The binder covered a mostly beta-sheet surface of the bacterial small ribosomal subunit protein uS8, together with neighboring loops, where hydrophobic side chains lay among lysines and an arginine. Every structure and binding effect described here was predicted by computation, with no experimental measurements behind it.

Target sequence: MYTDPIADYLTRIRNANSAGHRVVEIPSSNLKKDMTKILFDQGYILSYKFEDNSVQGTIKIALKYDKLTKEPVIKRLKRVSTPGLRKYVGKDELPRVLNGLGIAIVSTSHGVMTSKQAKLESVGGEVLCYVY

Starting minibinder, 94 residues: QLNFYNYGEEGFGPEELQPRPIVEELRETIQAARRELAENGPNPALEEVLREMQRILQRLYDAIRNGASPEEVDALLEEALALMERELNIVKAQ

In the starting model, a binder loop carrying P14, L17 and Q18 ran along target residues S47 to F50. From the binder's first helix, P21, I22 and E25 met target L46, while E25 and E28 paired with target K67. The third helix stretched from D74 and E78, beside target K49, through L81 and E85 to a group of residues around target K70. Each step below mutated the parent sequence, meaning the best binder up to that point.

Step 1, Y7H/E85T, was computed to be strongly unfavorable and was dropped. Y7 had no stable contact, but E85 lay against target H21 and R22, hydrogen bonding to the histidine and the arginine's backbone. Threonine may have been too short to do the same. However, the variant could not be placed reliably on the target, and neither mutation was tested alone.

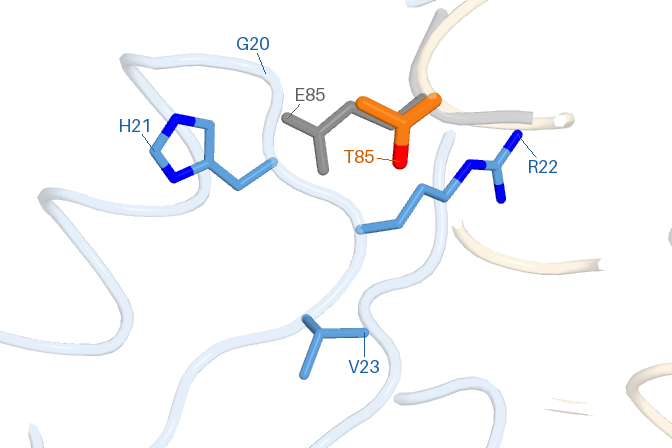
E85T beside target G20, H21, R22 and V23, with the old side chain in gray, the new one in orange and target residues in blue. Throughout, dashed lines are the polar contacts of just the one model drawn; the discussion ignores those that don't recur across predictions.

In step 2, N3S/F12Q outperformed the parent sequence in silico, and both mutations were carried forward. Neither loop position had made a lasting contact before. Afterward S3 grazed target K49 and F50, while Q12 still had no consistent partner. These contacts did little to explain the gain.

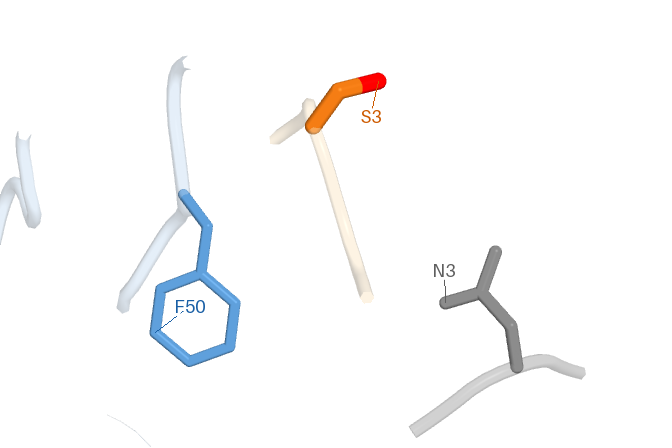
N3S near target F50, with the old binder laid onto the new pose.

Step 3 tried D74Y/L88M, which underperformed in silico and was not kept. Tyrosine gave up the salt bridge from D74 to target K49 and only brushed that lysine, whereas M88 sat against target G20, Y65 and K70 as leucine had. Binder E78 also lost its bridge to target K49, and binder M84 left target R22. Lost charge pairing seemed the likelier cause, though this step could not separate the mutations.

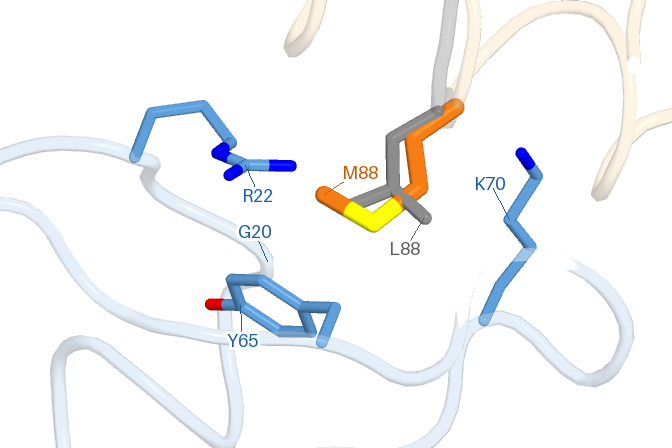
L88M among target G20, R22, Y65 and K70.

L2Q/E85D, in step 4, underperformed by a wide margin in silico and was discarded. L2 had only skimmed target F50, and Q2 gained packing and a hydrogen bond with target Y48. D85 still reached the backbone of target R22 but lost target H21, and binder L81 came away from the arginine. Aspartate keeps glutamate's charge with one methylene less, so this pair and step 1 both hinted that reach mattered at position 85.

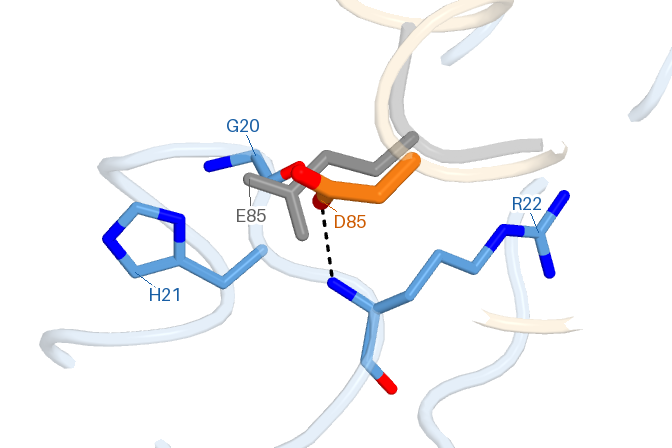
E85D next to target G20, H21 and R22.

Step 5 introduced P21F/I22Y, computed to be highly unfavorable, so the parent sequence stood. In its first helix, P21 rested on target F40 and L46, and I22 on target L46 and S47. With aromatic rings at both positions, no dependable binding arrangement emerged. The helix may have lain too close to the target for so much bulk, although either mutation could have been responsible.

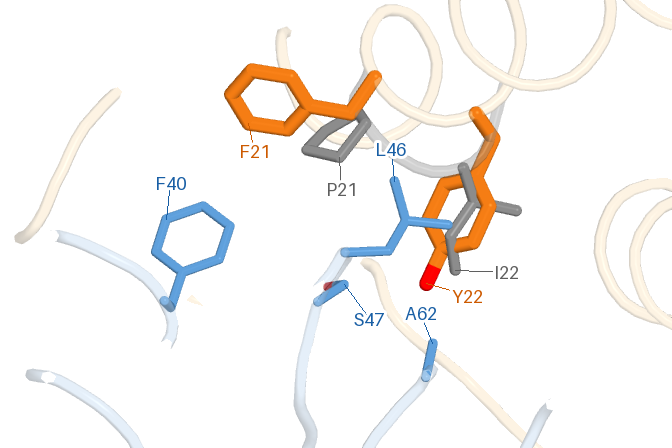
P21F/I22Y with target F40, L46, S47 and A62.

In step 6, the single mutation E78A was computed to be unfavorable and was left behind. The glutamate had formed salt bridges with target K49 and K60. Alanine held no lasting contact, and the binder shifted on the target, suggesting that an acid facing these lysines helped position the third helix.

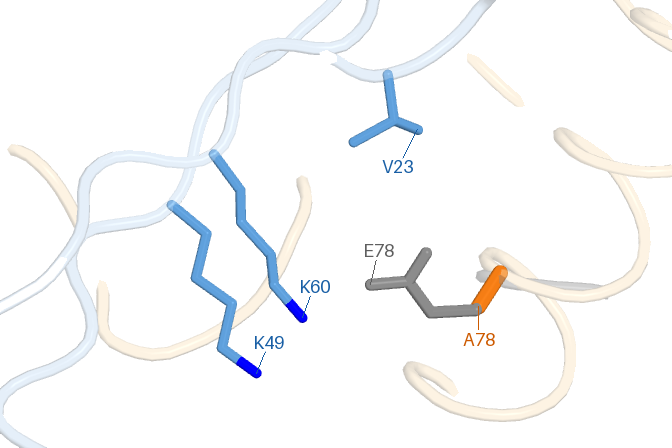
E78A with target V23, K49 and K60.

Step 7, E16I, outperformed the parent sequence in silico and was retained. E16 had no regular partner, and isoleucine made only glancing contact with target Y48 and K49. Its neighbors changed more: binder L17 gained packing against target S47, and binder Q18 gained contact with target F40 and a hydrogen bond to target S47. The beta-branched residue may have helped indirectly, by favoring an extended loop shape that fitted the strand.

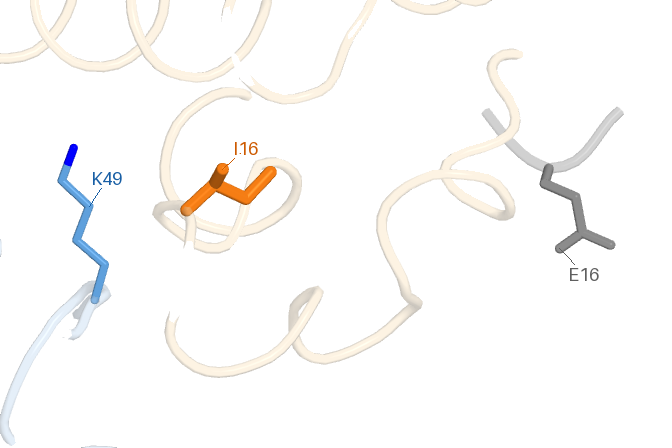
E16I near target K49, with the old binder superimposed on the new pose.

Step 8 combined L17W/L88M, which was computed to be favorable and became the new parent sequence. L17 had covered target S47, Y48 and K49. Tryptophan kept these and extended across the sheet to target V23, K60, I61 and A62, while binder L81 lost contact with target R22. M88 had the same partners as the leucine it replaced. The broad indole ring, well suited to lying over small hydrophobic residues and lysine stems, was the more plausible source of the gain, but the pair did not prove it.

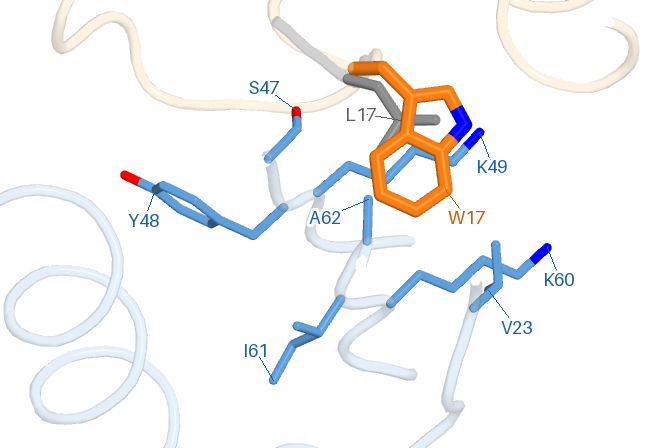
L17W with target V23, S47 to K49 and K60 to A62.

With W17I in step 9, the design underperformed severely in silico, and tryptophan stayed. Isoleucine retained only target K49 from that broad patch. Next door, binder Q18 lost hydrogen bonds to target S47 and the Y48 backbone, along with its packing on that tyrosine. Binder L81 regained target R22, which did not compensate. This single mutation showed how much the prediction depended on W17, probably both for covering the sheet and for holding the loop in place.

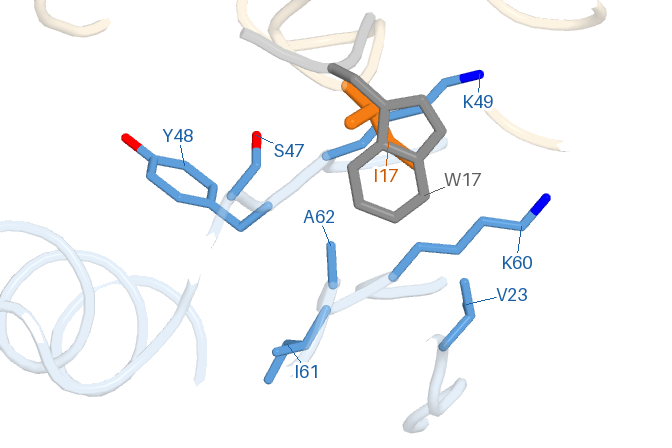
W17I against target V23, S47 to K49 and K60 to A62.

Step 10, Q18D, was computed to be roughly neutral and was not adopted. Glutamine had hydrogen bonded to target S47 and the Y48 backbone, whereas aspartate hardly reached the serine. Binder P21 and I22 also lost packing on target F40 and L46, respectively, while binder Q12 gained a backbone hydrogen bond to target K37. That bond may have offset some losses, but the contacts did not readily explain so little change.

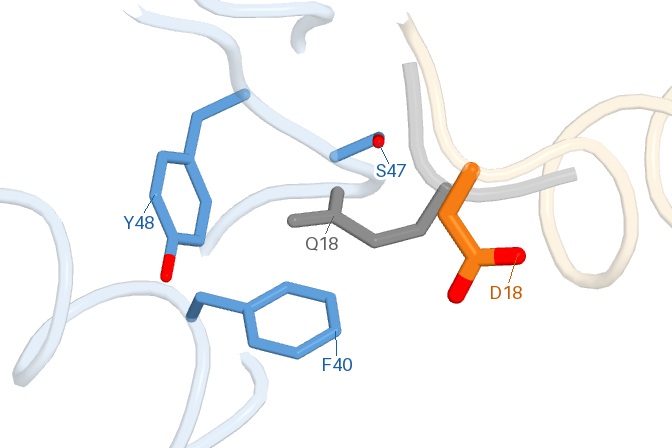
Q18D beside target F40, S47 and Y48.

L81R followed in step 11 and was computed to be very unfavorable, leaving the parent sequence unchanged. Leucine had sat on target V23 and A62, and the arginine variant had no trustworthy placement. A likely reason was the cost of putting a long, charged side chain on a hydrophobic spot, with the positive charge of target R22 close by.

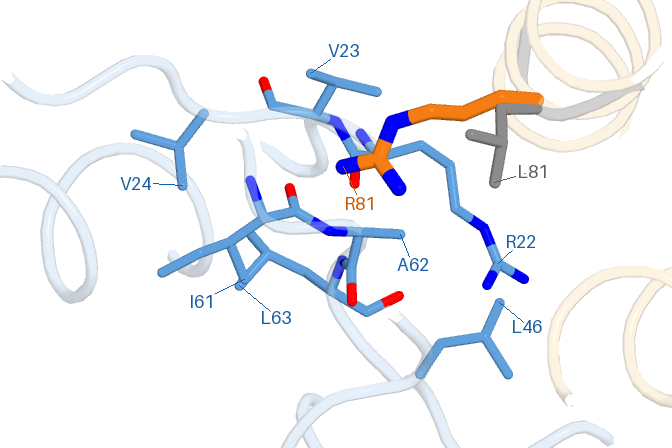
L81R laid onto the earlier design's pose, near target R22, V23, L46 and A62.

In step 12, E25I underperformed in silico and was set aside. E25 had lain against target R22, L46 and K67, forming salt bridges with both basic residues. Isoleucine kept only the contact with the leucine. Glutamate apparently suited this mixed site because its methylenes could meet the hydrophobic surface while its carboxylate reached the surrounding charges.

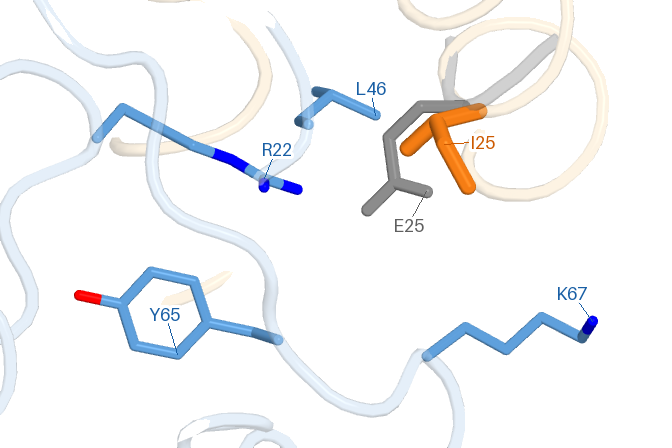
E25I among target R22, L46, Y65 and K67.

Step 13, E15V/W17Q, greatly underperformed the parent sequence in silico and was rejected. Position 15 stayed at the fringe of the interface with either residue. Q17 lay against target Y48 and made a main-chain hydrogen bond with it, but surrendered the rest of tryptophan's patch. Binder P14 lost its backbone bond to target F50, and binder Q18 lost a bond to target S47. Given step 9, removing tryptophan was probably the main cost, although E15V could have contributed.

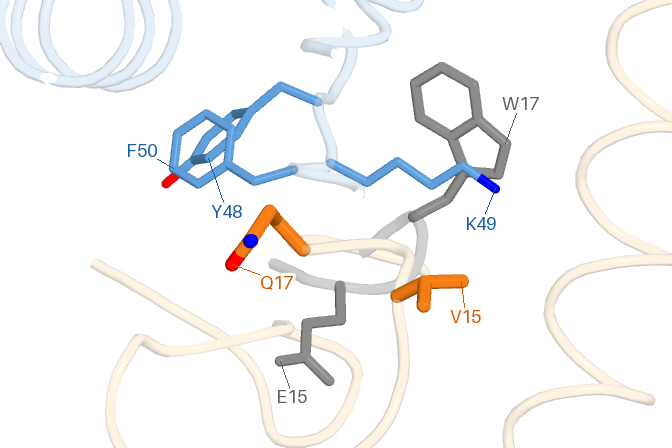
E15V/W17Q near target Y48, K49 and F50, with the old binder laid onto the new pose.

For step 14, L81F/N89Q was computed to be unfavorable and was not carried forward. Phenylalanine kept leucine's contacts with target V23 and A62 and added target R22, while Q89 lost the faint contact N89 had with target G20. Over in the binder loop, Q18 lost its hydrogen bonds to target S47 and Y48. The larger ring may have altered how the binder sat, but its effect was not isolated.

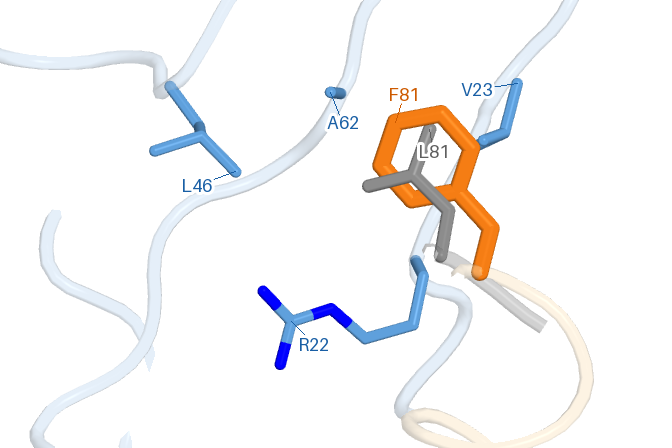
L81F with target R22, V23, L46 and A62.

P14N, in step 15, performed about level with the parent sequence in silico, so proline remained. Asparagine preserved the packing on target Y48 and F50 and the backbone-to-backbone hydrogen bond with the latter, and it added a hydrogen bond to the tyrosine. The shared backbone contact may have mattered more than the side chain. A new hydrogen bond often gains little when it merely replaces one to water.

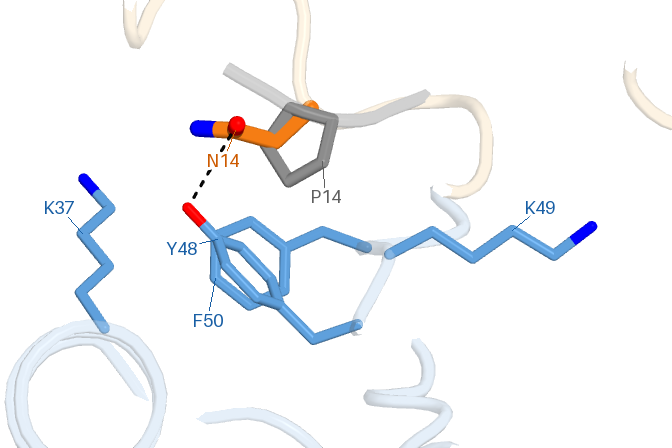
P14N beside target K37, Y48, K49 and F50.

Step 16 paired I16D/L81F, which underperformed in silico and was dropped. D16 skimmed target Y48 and K49 just as isoleucine had, and F81 again added target R22 to leucine's contacts. Both designs containing F81 had now fallen behind, which cast suspicion on the ring. Still, I16D restored an acid where removing one had helped in step 7, so either mutation could have carried the penalty.

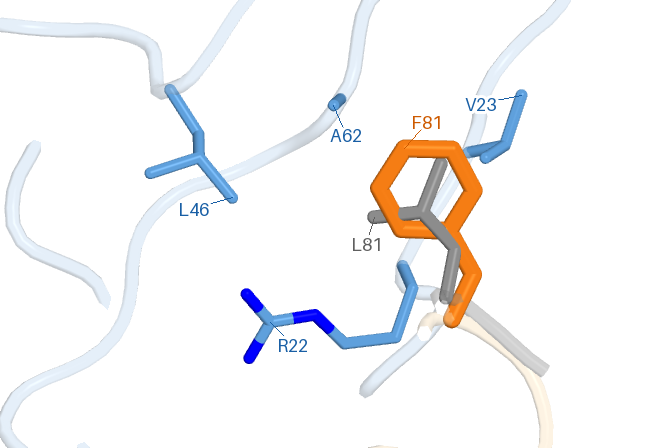
L81F shown alongside target R22, V23, L46 and A62.

In step 17, L81Q was computed to be unfavorable, and leucine was kept. Glutamine held on to target V23 but lost target A62. Elsewhere, binder E25 lost its packing on target R22, and binder F4 picked up target S109. Taken with the arginine and phenylalanine variants, this suggested that position 81 suited a nonpolar side chain of moderate size.

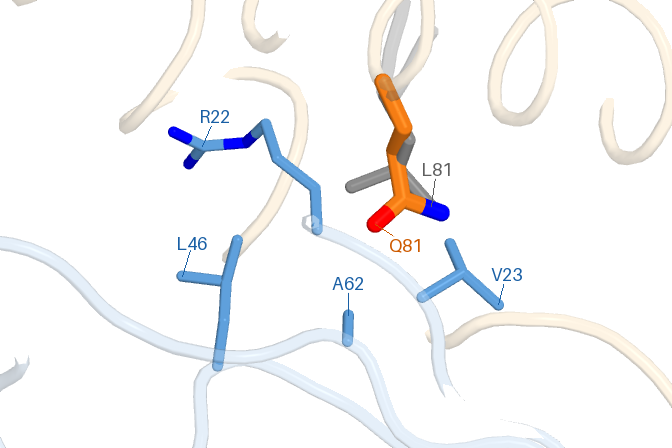
L81Q near target R22, V23, L46 and A62.

Step 18, E15D, made no appreciable difference in silico and was not taken up. Both acids made only marginal contact with target K49 and F50. Shortening a side chain that did so little at the interface, while keeping its charge, presumably left the important interactions alone.

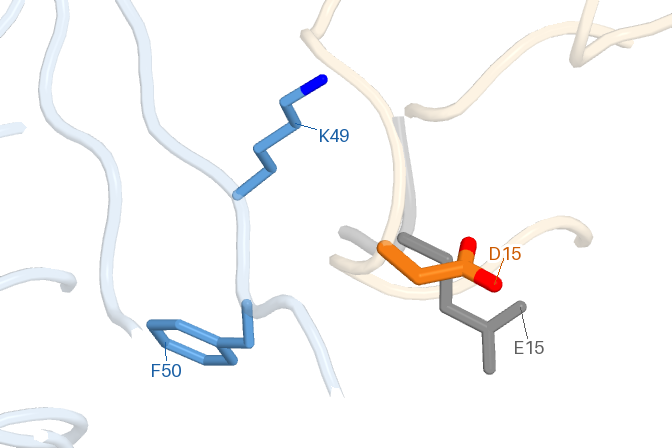
E15D next to target K49 and F50.

D74Y on its own, in step 19, underperformed the parent sequence in silico and was not retained. Tyrosine lay against target K49 and hydrogen bonded to target K60, but the salt bridges from binder D74 and E78 to target K49 both disappeared. The same bridges had been lost in step 3, supporting the inference that charge pairing served this lysine better than an aromatic ring did.

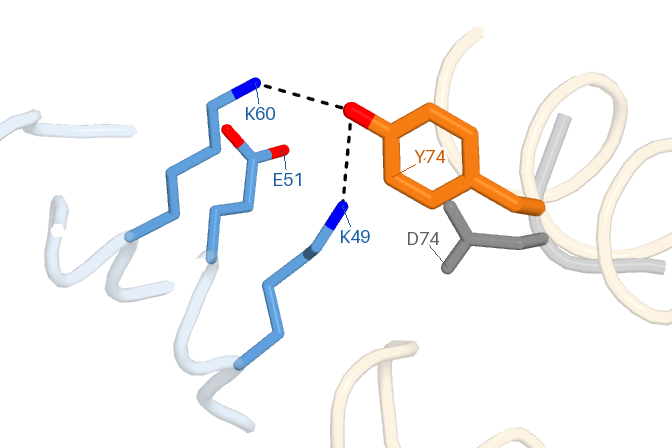
D74Y with target K49, E51 and K60.

The best design overall came from step 8 and carried N3S/F12Q/E16I/L17W/L88M. It far outperformed the starting binder in silico, and its interface was predicted with confidence.

Final sequence: QLSFYNYGEEGQGPEIWQPRPIVEELRETIQAARRELAENGPNPALEEVLREMQRILQRLYDAIRNGASPEEVDALLEEALALMEREMNIVKAQ

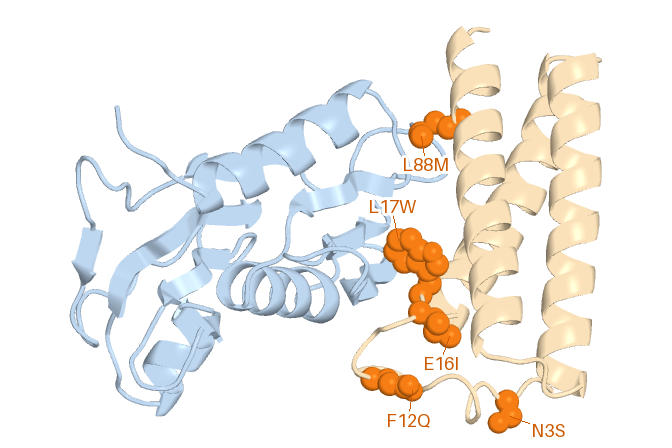
The whole final complex, with the target in pale blue, the binder in pale orange and the side chains that differ from the start as orange spheres.

For this target, the predictions favored a hydrophobic center bordered by acids. At the center, they preferred tryptophan at binder position 17, spanning the sheet from target S47 to K49 across to V23 and A62, and leucine at position 81, sharing the latter two residues. Around it, they favored binder E25 facing target R22 and K67, and binder D74 and E78 facing target K49. Glutamate at 85, long enough to reach target H21, and compact nonpolar residues at 21 and 22 against target L46 also appeared preferable, though that evidence came only from paired mutations.

In the binder loop, isoleucine was favored over glutamate at 16, while P14N, E15D and Q18D were tolerated without benefit. Leucine and methionine at 88 reached the same target residues and were never compared in isolation. The changes the predictions argued against were a smaller residue at 17, a charged or polar one at 81, and removal of the acids at 25, 74 or 78. With less certainty, they also discouraged shortening position 85, placing a ring at 81, or making 21 and 22 aromatic together.